# Substitutions in a minibinder against a glyoxalase

The target is a glyoxalase from Actinomycetes.

Target sequence: MIFARDPETSCRWYTEHVLRLESTALQVDSGFWFVEVDGVEIGFHPADDERNPFGASVVAYFATGNLSTHREELLAAGARHHRGPLVIDGGRSICQLVDPFGGIFGLDGPP

Starting binder sequence: DRTIYAGFSMPADDDPSEEAIARALRANGFEVTRVEKVSDDGSYYPFNATRRSPRNNPPKRYRLDVFAFRFDGEVIVLARIKRLS

The predicted pose of the binder on its target:
């Protein structure tokens, strides 16, 4: 789950650049914006007038087939560096970036 | 080449317990049951889970493989998510 001041705009950005899906993958149900990837639903919720305390400490990670290349593309698309990359077991790495809206998210996959 | 998965991480205390991990998963909207007969490799905690959502009918089922590791001096818990049904 991802919290954003503008869930629709955030959902579109992630769908296009992080998930690399067509805009038709974007879904909304009773004001809840989401996208489904490989059977997993990714929801976008309003970060209301105050921060959601639990949501503020949670970082969503997205699988990628090439972390280094995907990270560079996201930087070009308006993201900013936050942490990493860090090599973890199994030949995978993670990193964290800041989306154009100030939210932190991560990538997980081969470097 | 690889399937894209959604996952999440959370800050954790040093050496988080299985119960603390399950509580954190429940706070993030999962109803979880520990997988019995876990491989005792020791590097992760597998859970079967369902996601609470008004749109789940029937509820979707997931496998969560949860890892704890150190990232820039902070211990974090990373859950990797795979849909089962």
């Amino acid at each position: 789950m991802i919290f954003a001041r503008d869930p629709e705009t955030s959902c579109r950005w992630y769908t296009e650049h992080v998930l690399r899906l067509e805009s038709t993958a974007l879904q909304v149900d009773s004001g809840f914006w989401f996208v489904e990837v490989d059977g997993v639903e990714i929801g976008f919720h309003p970060a209301d007038d105050e921060r959601n305390p639990f949501g503020a400490s949670v970082v969503a990670y997205f699988a990628t087939g090439n972390l280094s290349t995907h990270r560079e593309e996201l930087l070009a698309a308006g993201a900013r560096h936050h942490r990493g990359p860090l090599v973890i077991d199994g030949g995978r790495s993670i990193c964290q970036l800041v989306d154009p809206f100030g939210g932190i998210f991560g990538l997980d996959g081969p470097p | 080449d690889r399937t894209i998965y959604a996952g999440f991480s959370m800050p954790a205390d040093d050496d988080p317990s299985e119960e603390a991990i399950a509580r954190a998963l429940r706070a993030n909207g999962f109803e979880v049951t520990r997988v019995e007969k876990v491989s005792d490799d020791g590097s992760y905690y597998p859970f079967n889970a369902t996601r609470r959502s008004p749109r789940n009918n029937p509820p979707k089922r997931y496998r969560l493989d949860v890892f704890a590791f150190r990232f820039d001096g902070e211990v974090i818990v990373l859950a990797r998510i795979k849909r089962l049904s």

All structures and binding effects described here come from computation, not from experiment.

## Step 1: Phe71His, Leu78Ala, Arg80Leu

In the starting design, our first baseline, binder Phe71 lies against target Arg83, Gly84, Leu86, Ile94 and Gln96. Binder Leu78 touches target Tyr61, while Arg80 pairs with target Asp108 near target Arg92. With all three replaced, the predicted effect is strongly negative, and the binder cannot be placed reliably. Losing hydrophobic contact and a salt bridge together is the likely cause.

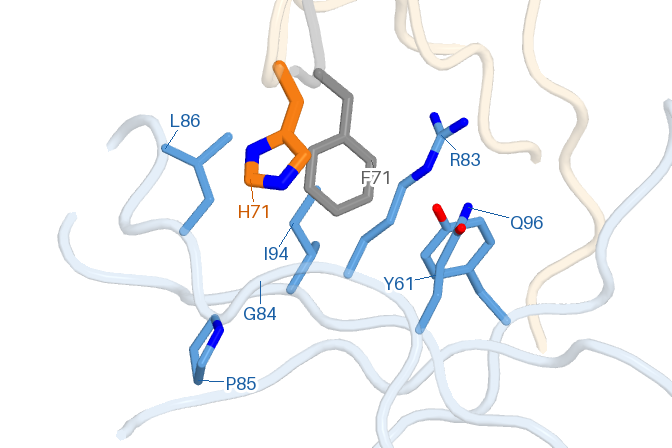
Phe71His near target Leu86 and Ile94, with the old side chain gray, the new one orange and target residues blue. Each close-up shows one of several predicted models, with close polar atoms joined by dashes; the description keeps to bonds found in a majority of the models.

## Step 2: Arg80Asp

Here only binder Arg80, the partner of target Asp108, changes. The variant is inferior by the score, and its position is uncertain. Aspartate might suit nearby target Arg92, but it probably turns the attraction to Asp108 into repulsion.

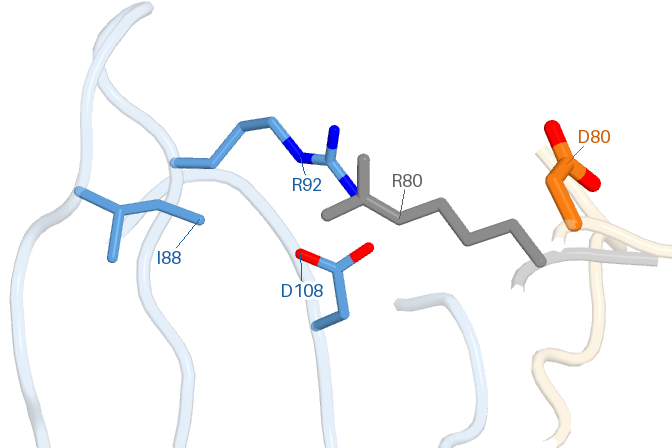
Arg80Asp with target Ile88, Arg92 and Asp108.

## Step 3: Arg2Met

Binder Arg2 sits in the N-terminal loop without a lasting target contact. Methionine leaves the score essentially unchanged. It only grazes target Leu19, presumably burying too little surface to matter, and the baseline stays.

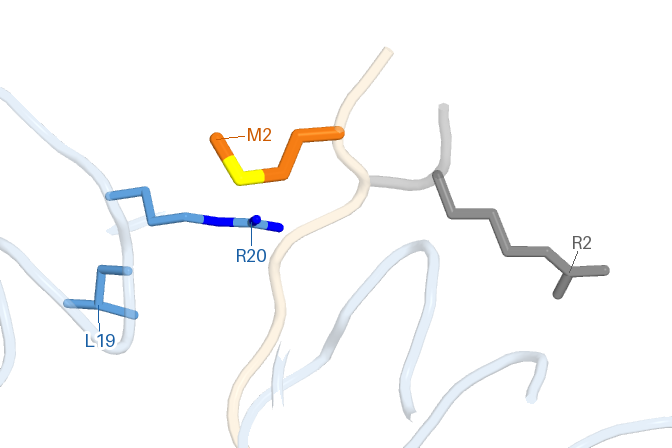
Arg2Met near target Leu19 and Arg20, with the old binder overlaid on the new pose.

## Step 4: Arg2Asn, Phe8Ile

Binder Arg2 changes again, now with Phe8, which skims the target strand from Val58 to Tyr61. The predicted effect is positive, and the pair enters the baseline.

Asn2 rests against target Val37, while Ile8 brushes target Ser57 and Val58. The pose also moves: binder Thr3 takes over from Tyr5 in backbone pairing with target Ala63, and binder Ile4 leaves target Val37 for Val40 and Ile42. The binder's first strand appears to slide into a better register, though neither substitution can be credited alone.

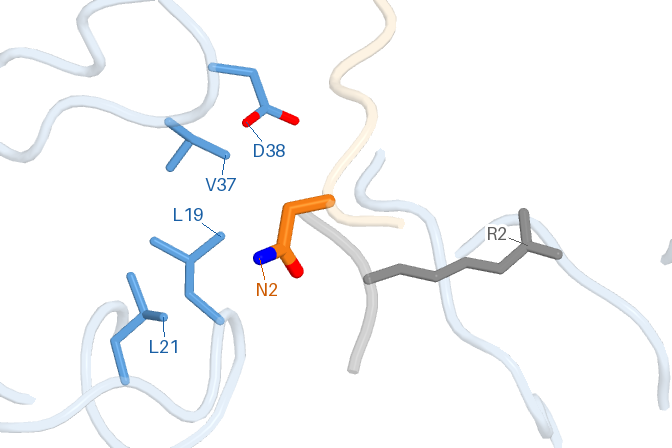
Arg2Asn near target Val37 and Asp38, with the old binder overlaid on the new pose.

## Step 5: Ile4Tyr, Ile76Glu, Leu78Tyr

Binder Ile4 nestles among target Val40, Ile42 and Phe62. Binder Leu78 contacts target Tyr61, which Ile76 just reaches. This combination is inferior by the score.

Glu76 pairs with target Arg83 and Tyr78 hydrogen-bonds to target Asp108, but Tyr4 moves toward target Asp38 and Ala63, and the strand pairing shifts. Tyrosine may be too large for the isoleucine's pocket.

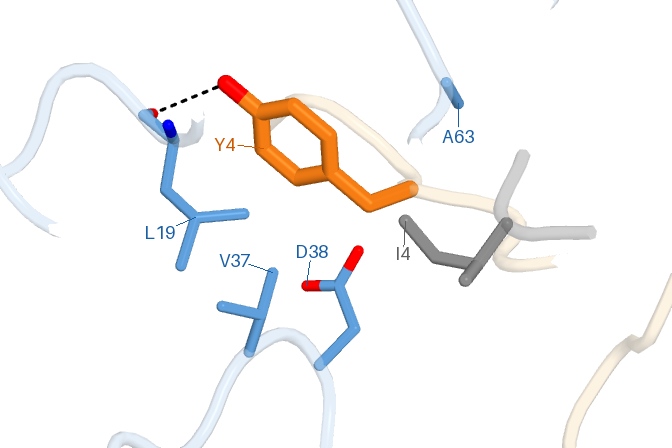
Ile4Tyr near target Val37, Asp38 and Ala63, with the old binder overlaid on the new pose.

## Step 6: Ile8Val, Asn28Arg, Arg70Gln

On the binder's helix, Asn28 hydrogen-bonds to target Ser57 and touches Val58. Binder Ile8 grazes those same residues, and Arg70 grazes target Leu86. The predicted effect is sharply negative.

Val8 and Gln70 remain marginal, while Arg28 keeps the Val58 contact without the hydrogen bond. Binder Phe71 and Asp72 also lose polar links to target Arg83. These losses may contribute, but do not clearly explain so large a drop.

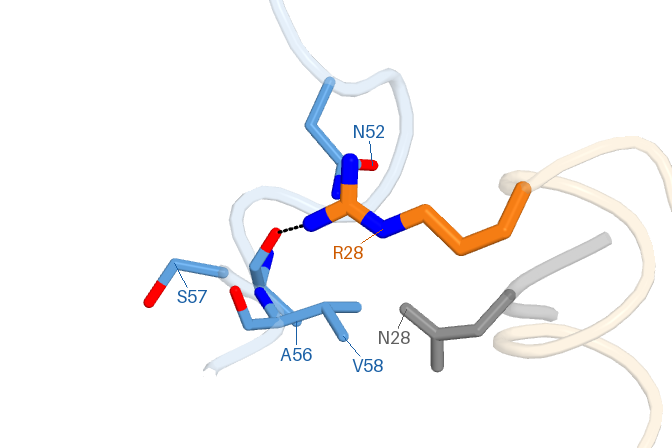
Asn28Arg beside target Ser57 and Val58.

## Step 7: Tyr5Met, Pro54Met, Phe71Trp

Binder Tyr5 pairs through its backbone with target Tyr61 and leans on Tyr61 and Asp108. Binder Pro54 touches target His45, and Phe71 covers the patch around target Leu86. By the score, the variant is inferior.

Trp71 extends to target Cys95 and Gln96, and Met54 finds target Met1 and Phe32. Met5, however, scarcely reaches Tyr61, and the lost strand pairing plausibly outweighs those additions.

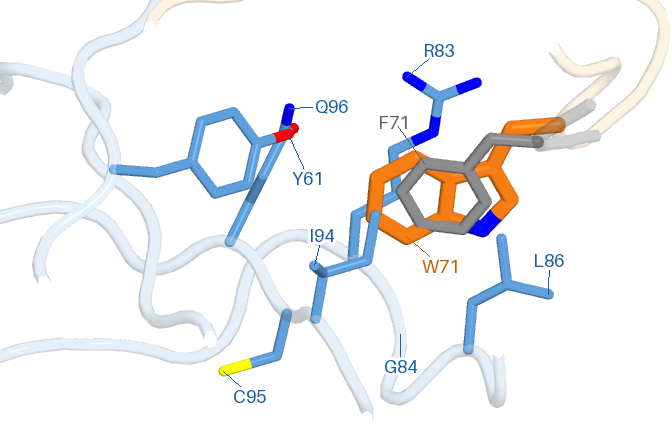
Phe71Trp among target Leu86, Ile94, Cys95 and Gln96.

## Step 8: Thr3Val, Phe69Leu, Arg83Glu

Binder Thr3 pairs with the backbone of target Ala63, Phe69 covers target Leu86, Ile88 and Ile94, and the binder's Arg83 hydrogen-bonds to target Gly39. A large negative effect is predicted, with no dependable pose. Leucine may underfill the hydrophobic patch, and glutamate may be repelled by target Glu36 and Asp38.

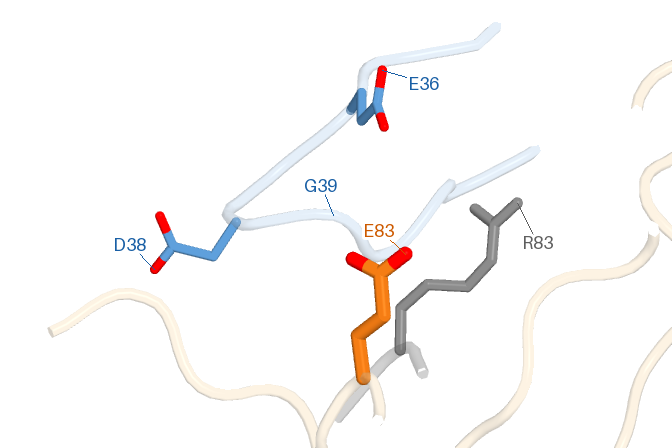
Binder Arg83Glu near target Glu36, Asp38 and Gly39.

## Step 9: Ile76Glu

Binder Ile76 makes only glancing contact with target Tyr61. Changed on its own, it gives a design far inferior by the score, with no well-defined placement. So slight a contact does not explain this, particularly since Glu76 found a salt bridge in step 5.

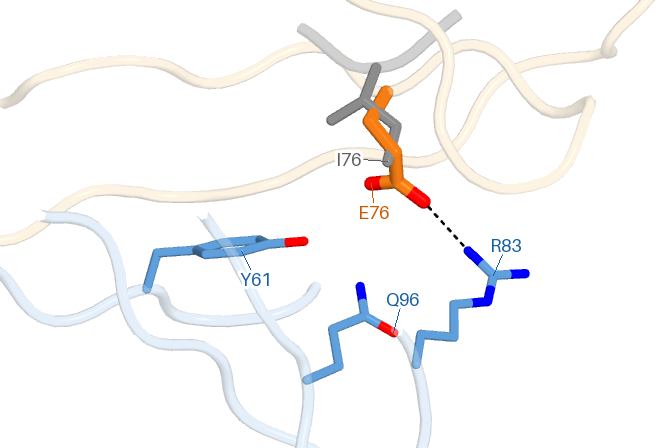
Ile76Glu near target Tyr61, Arg83 and Gln96.

## Step 10: Pro54Ile, Arg55Ala, Leu78Glu

Binder Pro54 touches target His45, Arg55 pairs with target Asp29 and lies against Phe32, and Leu78 meets target Tyr61. The predicted effect is negative.

Ile54 contacts target Phe34 and makes a backbone hydrogen bond to target Glu41. Ala55 also touches Phe34 but forfeits the salt bridge, and Glu78 sits near target Asp108. The poorer charge match is the likely cost.

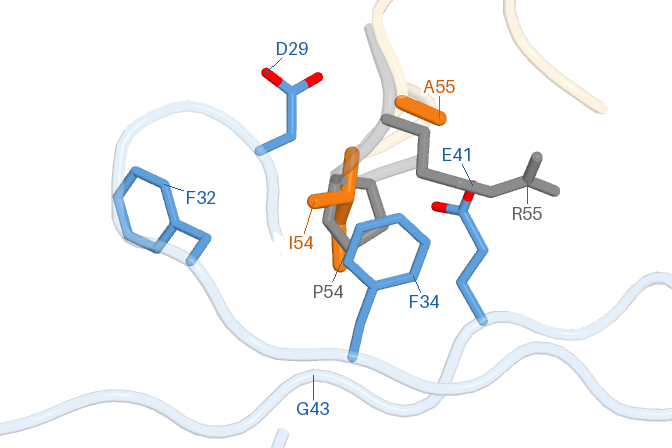
Pro54Ile and Arg55Ala near target Asp29, Phe34 and Glu41, with the old binder overlaid on the new pose.

## Step 11: Tyr5Thr, Ile8Phe

Binder Tyr5 lies against target Tyr61 and Asp108, while Ile8 skims target Ser57 and Val58. The pair proves inferior by the score.

Thr5 keeps the Tyr61 pairing and hydrogen-bonds to Asp108, and Phe8 settles against Val58. Yet the pose moves, separating binder Asn2 from target Val37 and Thr3 from target Ala63. The loosened N-terminus may account for the decline.

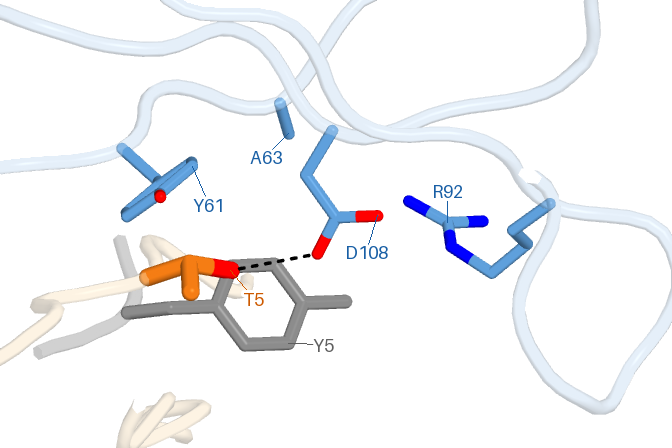
Tyr5Thr beside target Tyr61 and Asp108.

## Step 12: Tyr5Asn, Arg83Thr

Binder Tyr5 again gives up its place against target Tyr61, and the binder's Arg83, which bonds to the backbone of target Gly39, is shortened. The predicted effect is heavily negative, and no trustworthy pose emerges. Every replacement of Tyr5 so far removes the ring, which may steady the strand, although none is tested alone.

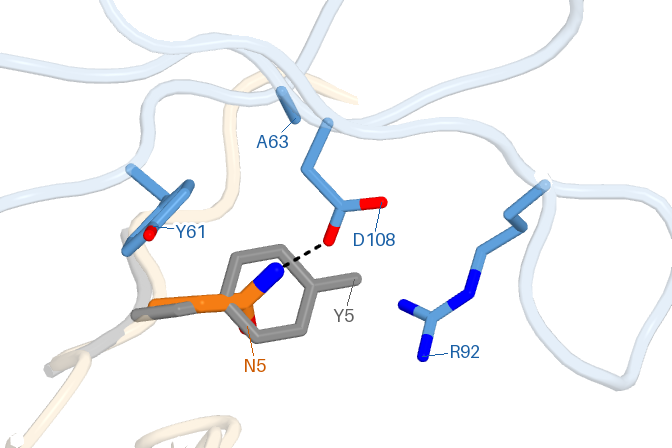
Tyr5Asn near target Tyr61 and Asp108.

## Step 13: Lys60Arg

Binder Lys60 forms a salt bridge with target Glu41. The arginine variant is superior by the score and becomes the baseline.

Arg60 pairs with target Glu36 and hydrogen-bonds to the backbone of target Gly39, a bond that binder Arg83 now loses. Binder Arg55 also gains contact with target Phe34. The longer, broader guanidinium probably spans this acidic edge better than lysine's amine.

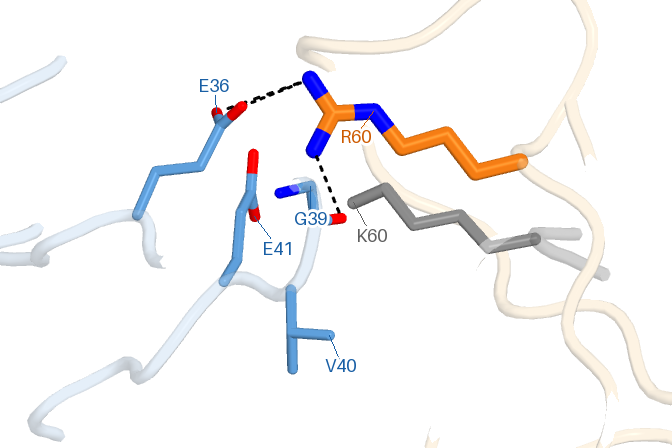
Lys60Arg with target Glu36, Gly39 and Glu41.

## Step 14: Ala6Met, Pro54Ile, Phe71Trp

Binder Ala6 hardly reaches target Val58 and Val59, Pro54 now has no stable contact, and Phe71 rests on target Arg83, Gly84 and Leu86. The predicted effect is positive, so all three join the baseline.

Met6 lies against Val58. Ile54 meets target Phe32 and Phe34 and bonds through its backbone to target Glu41, using an amide hydrogen that proline lacks. Trp71 spreads onto target Ile94, Cys95 and Gln96. Added buried surface probably helps, but the shares cannot be separated. Trp71 and Ile54 appeared in steps 7 and 10, where accompanying substitutions may have masked their value.

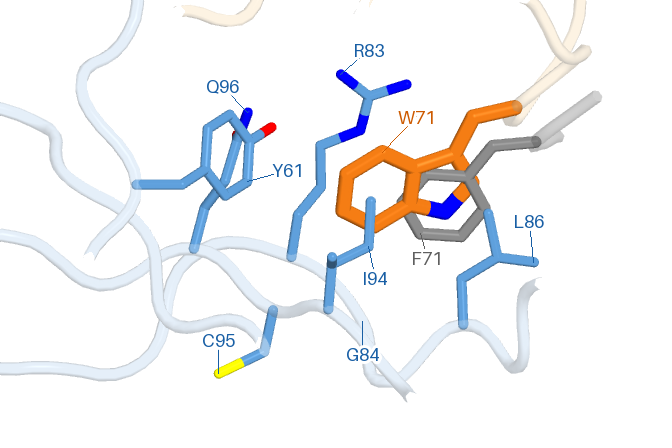
Phe71Trp against target Arg83, Leu86, Ile94 and Gln96.

## Step 15: Thr3Ser, Ile8Phe, Ile76Glu

Binder Thr3 pairs with target Ala63, Ile8 brushes target Ser57 and Val58, and Ile76 has no persistent contact. The predicted effect is neutral, and the baseline stands.

Ser3 keeps the backbone pairing and Phe8 stays peripheral. Glu76 engages target Tyr61 and Arg83, but binder Glu74 loses that arginine, so the salt bridge seems merely to change hands.

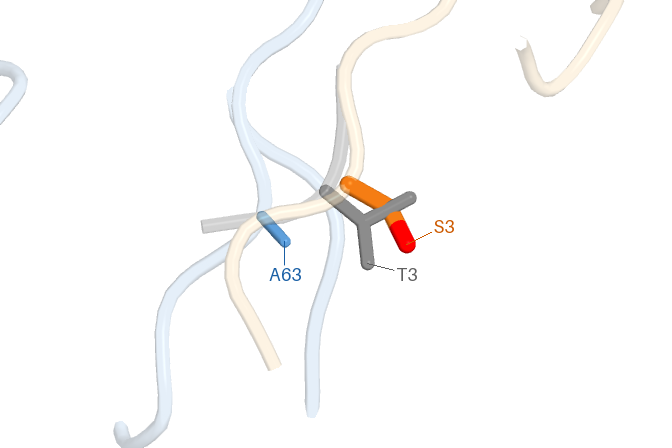
Thr3Ser beside target Ala63.

## Step 16: Phe67Glu

Binder Phe67 has no regular partner on the target. With glutamate there, the score is about level and the baseline is retained. Glu67 forms a salt bridge with target Arg92, perhaps gaining little over interacting with water.

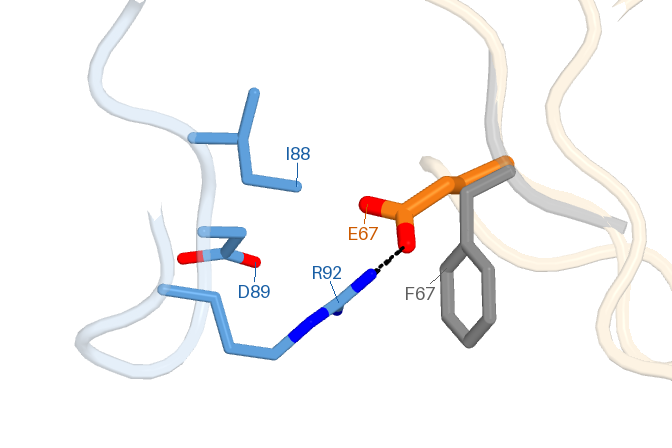
Phe67Glu near target Ile88, Asp89 and Arg92.

## Step 17: Thr3Ser, Ile8Phe, Ser17Thr

Binder Thr3, paired with target Ala63, and Ile8, skimming target Ser57 and Val58, change alongside Ser17, which holds no target contact. The score hardly moves, and none is kept.

Ser3 preserves the pairing and Thr17 stays uninvolved. Phe8 leans on Val58 while binder Ser53 loses its hydrogen bond to target Glu41, possibly an even trade.

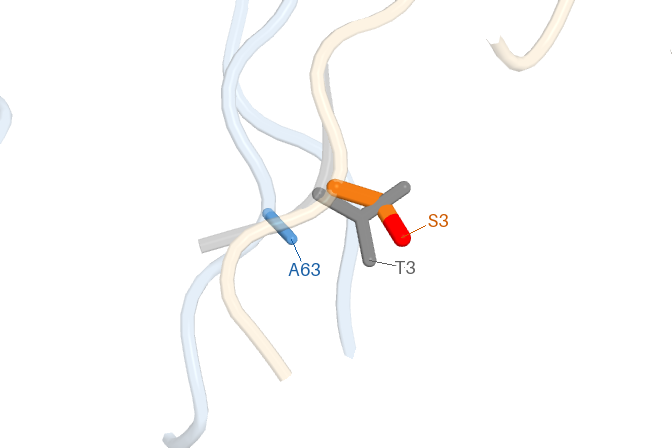
Thr3Ser with target Ala63.

## Step 18: Ile4Ala, Tyr5Phe, Met6Ser

Binder Ile4 sits among target Val40, Ile42 and Phe62, Tyr5 against target Tyr61 and Asp108, and Met6 against target Val58. The resulting design is greatly inferior by the score.

The strand slips: Ala4 pairs with target Ala63, Phe5 turns toward target Val40 and Ala60, and Ser6 takes over at Tyr61 and Asp108. Shrinking the side chains on either side of position 5 probably removes anchors that set the register.

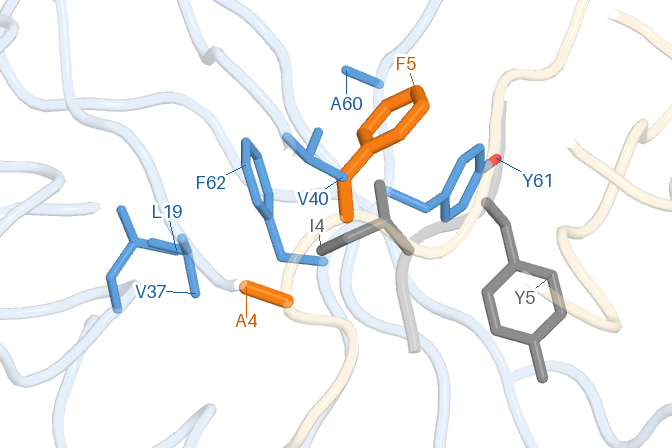
Ile4Ala and Tyr5Phe near target Val37, Val40 and Ala60, with the old binder overlaid on the new pose.

## Step 19: Ser9Pro, Ile76Glu

Binder Ser9 pairs with the backbone of target Ser57, and Ile76 has no lasting contact. The predicted effect is negative.

Pro9 still touches Ser57 but loses the hydrogen bond, plausibly because it has no amide hydrogen. Glu76 again displaces binder Glu74 from target Arg83, an exchange that accompanied no net change in step 15, making proline the likelier cause.

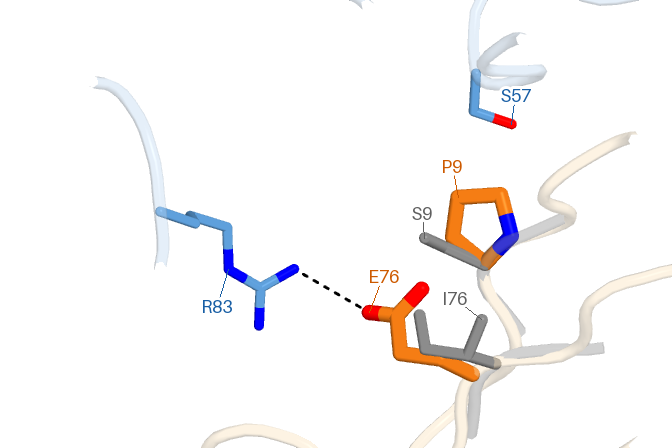
Ser9Pro and Ile76Glu with target Ser57 and Arg83.

## The resulting design

The best design is the step 14 baseline, carrying Arg2Asn, Ala6Met, Phe8Ile, Pro54Ile, Lys60Arg and Phe71Trp. It is far superior to the start by the score, and its interface is predicted with confidence.

Final binder sequence: DNTIYMGISMPADDDPSEEAIARALRANGFEVTRVEKVSDDGSYYPFNATRRSIRNNPPRRYRLDVFAFRWDGEVIVLARIKRLS

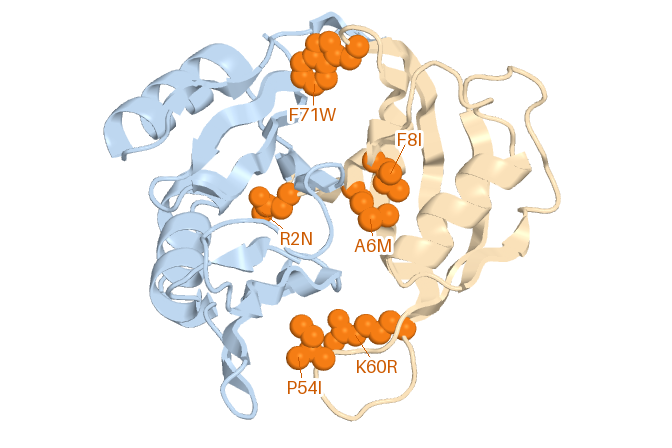
The final complex, with the target pale blue, the binder pale orange and the substituted side chains as orange spheres.

## What this target wants from a binder

The predictions favor a paired strand, with binder residues 3, 5, 7 and 9 bonding to the backbone of target Ala63, Tyr61, Val59 and Ser57. Its register appears to rely on a branched hydrophobic residue at binder position 4, facing target Val40, Ile42 and Phe62, supported by Tyr5 and Met6.

They also favor aromatics at binder positions 69 and 71 over target Leu86 and Ile94, and hydrophobic residues at 54, against target Phe32 and Phe34, and at 78, against target Tyr61. Binder Arg55 and Arg60 suit target Asp29, Glu36 and Glu41, with Arg60 the only gain isolated by a single substitution. Binder Asp72 and Glu74 complement target Arg83.

The predictions disfavor proline in the paired strand, stripping away its hydrophobic anchors, and acidic side chains near target Asp108. Added salt bridges from binder positions 67 and 76 bring no predicted benefit, and Glu76 can be costly.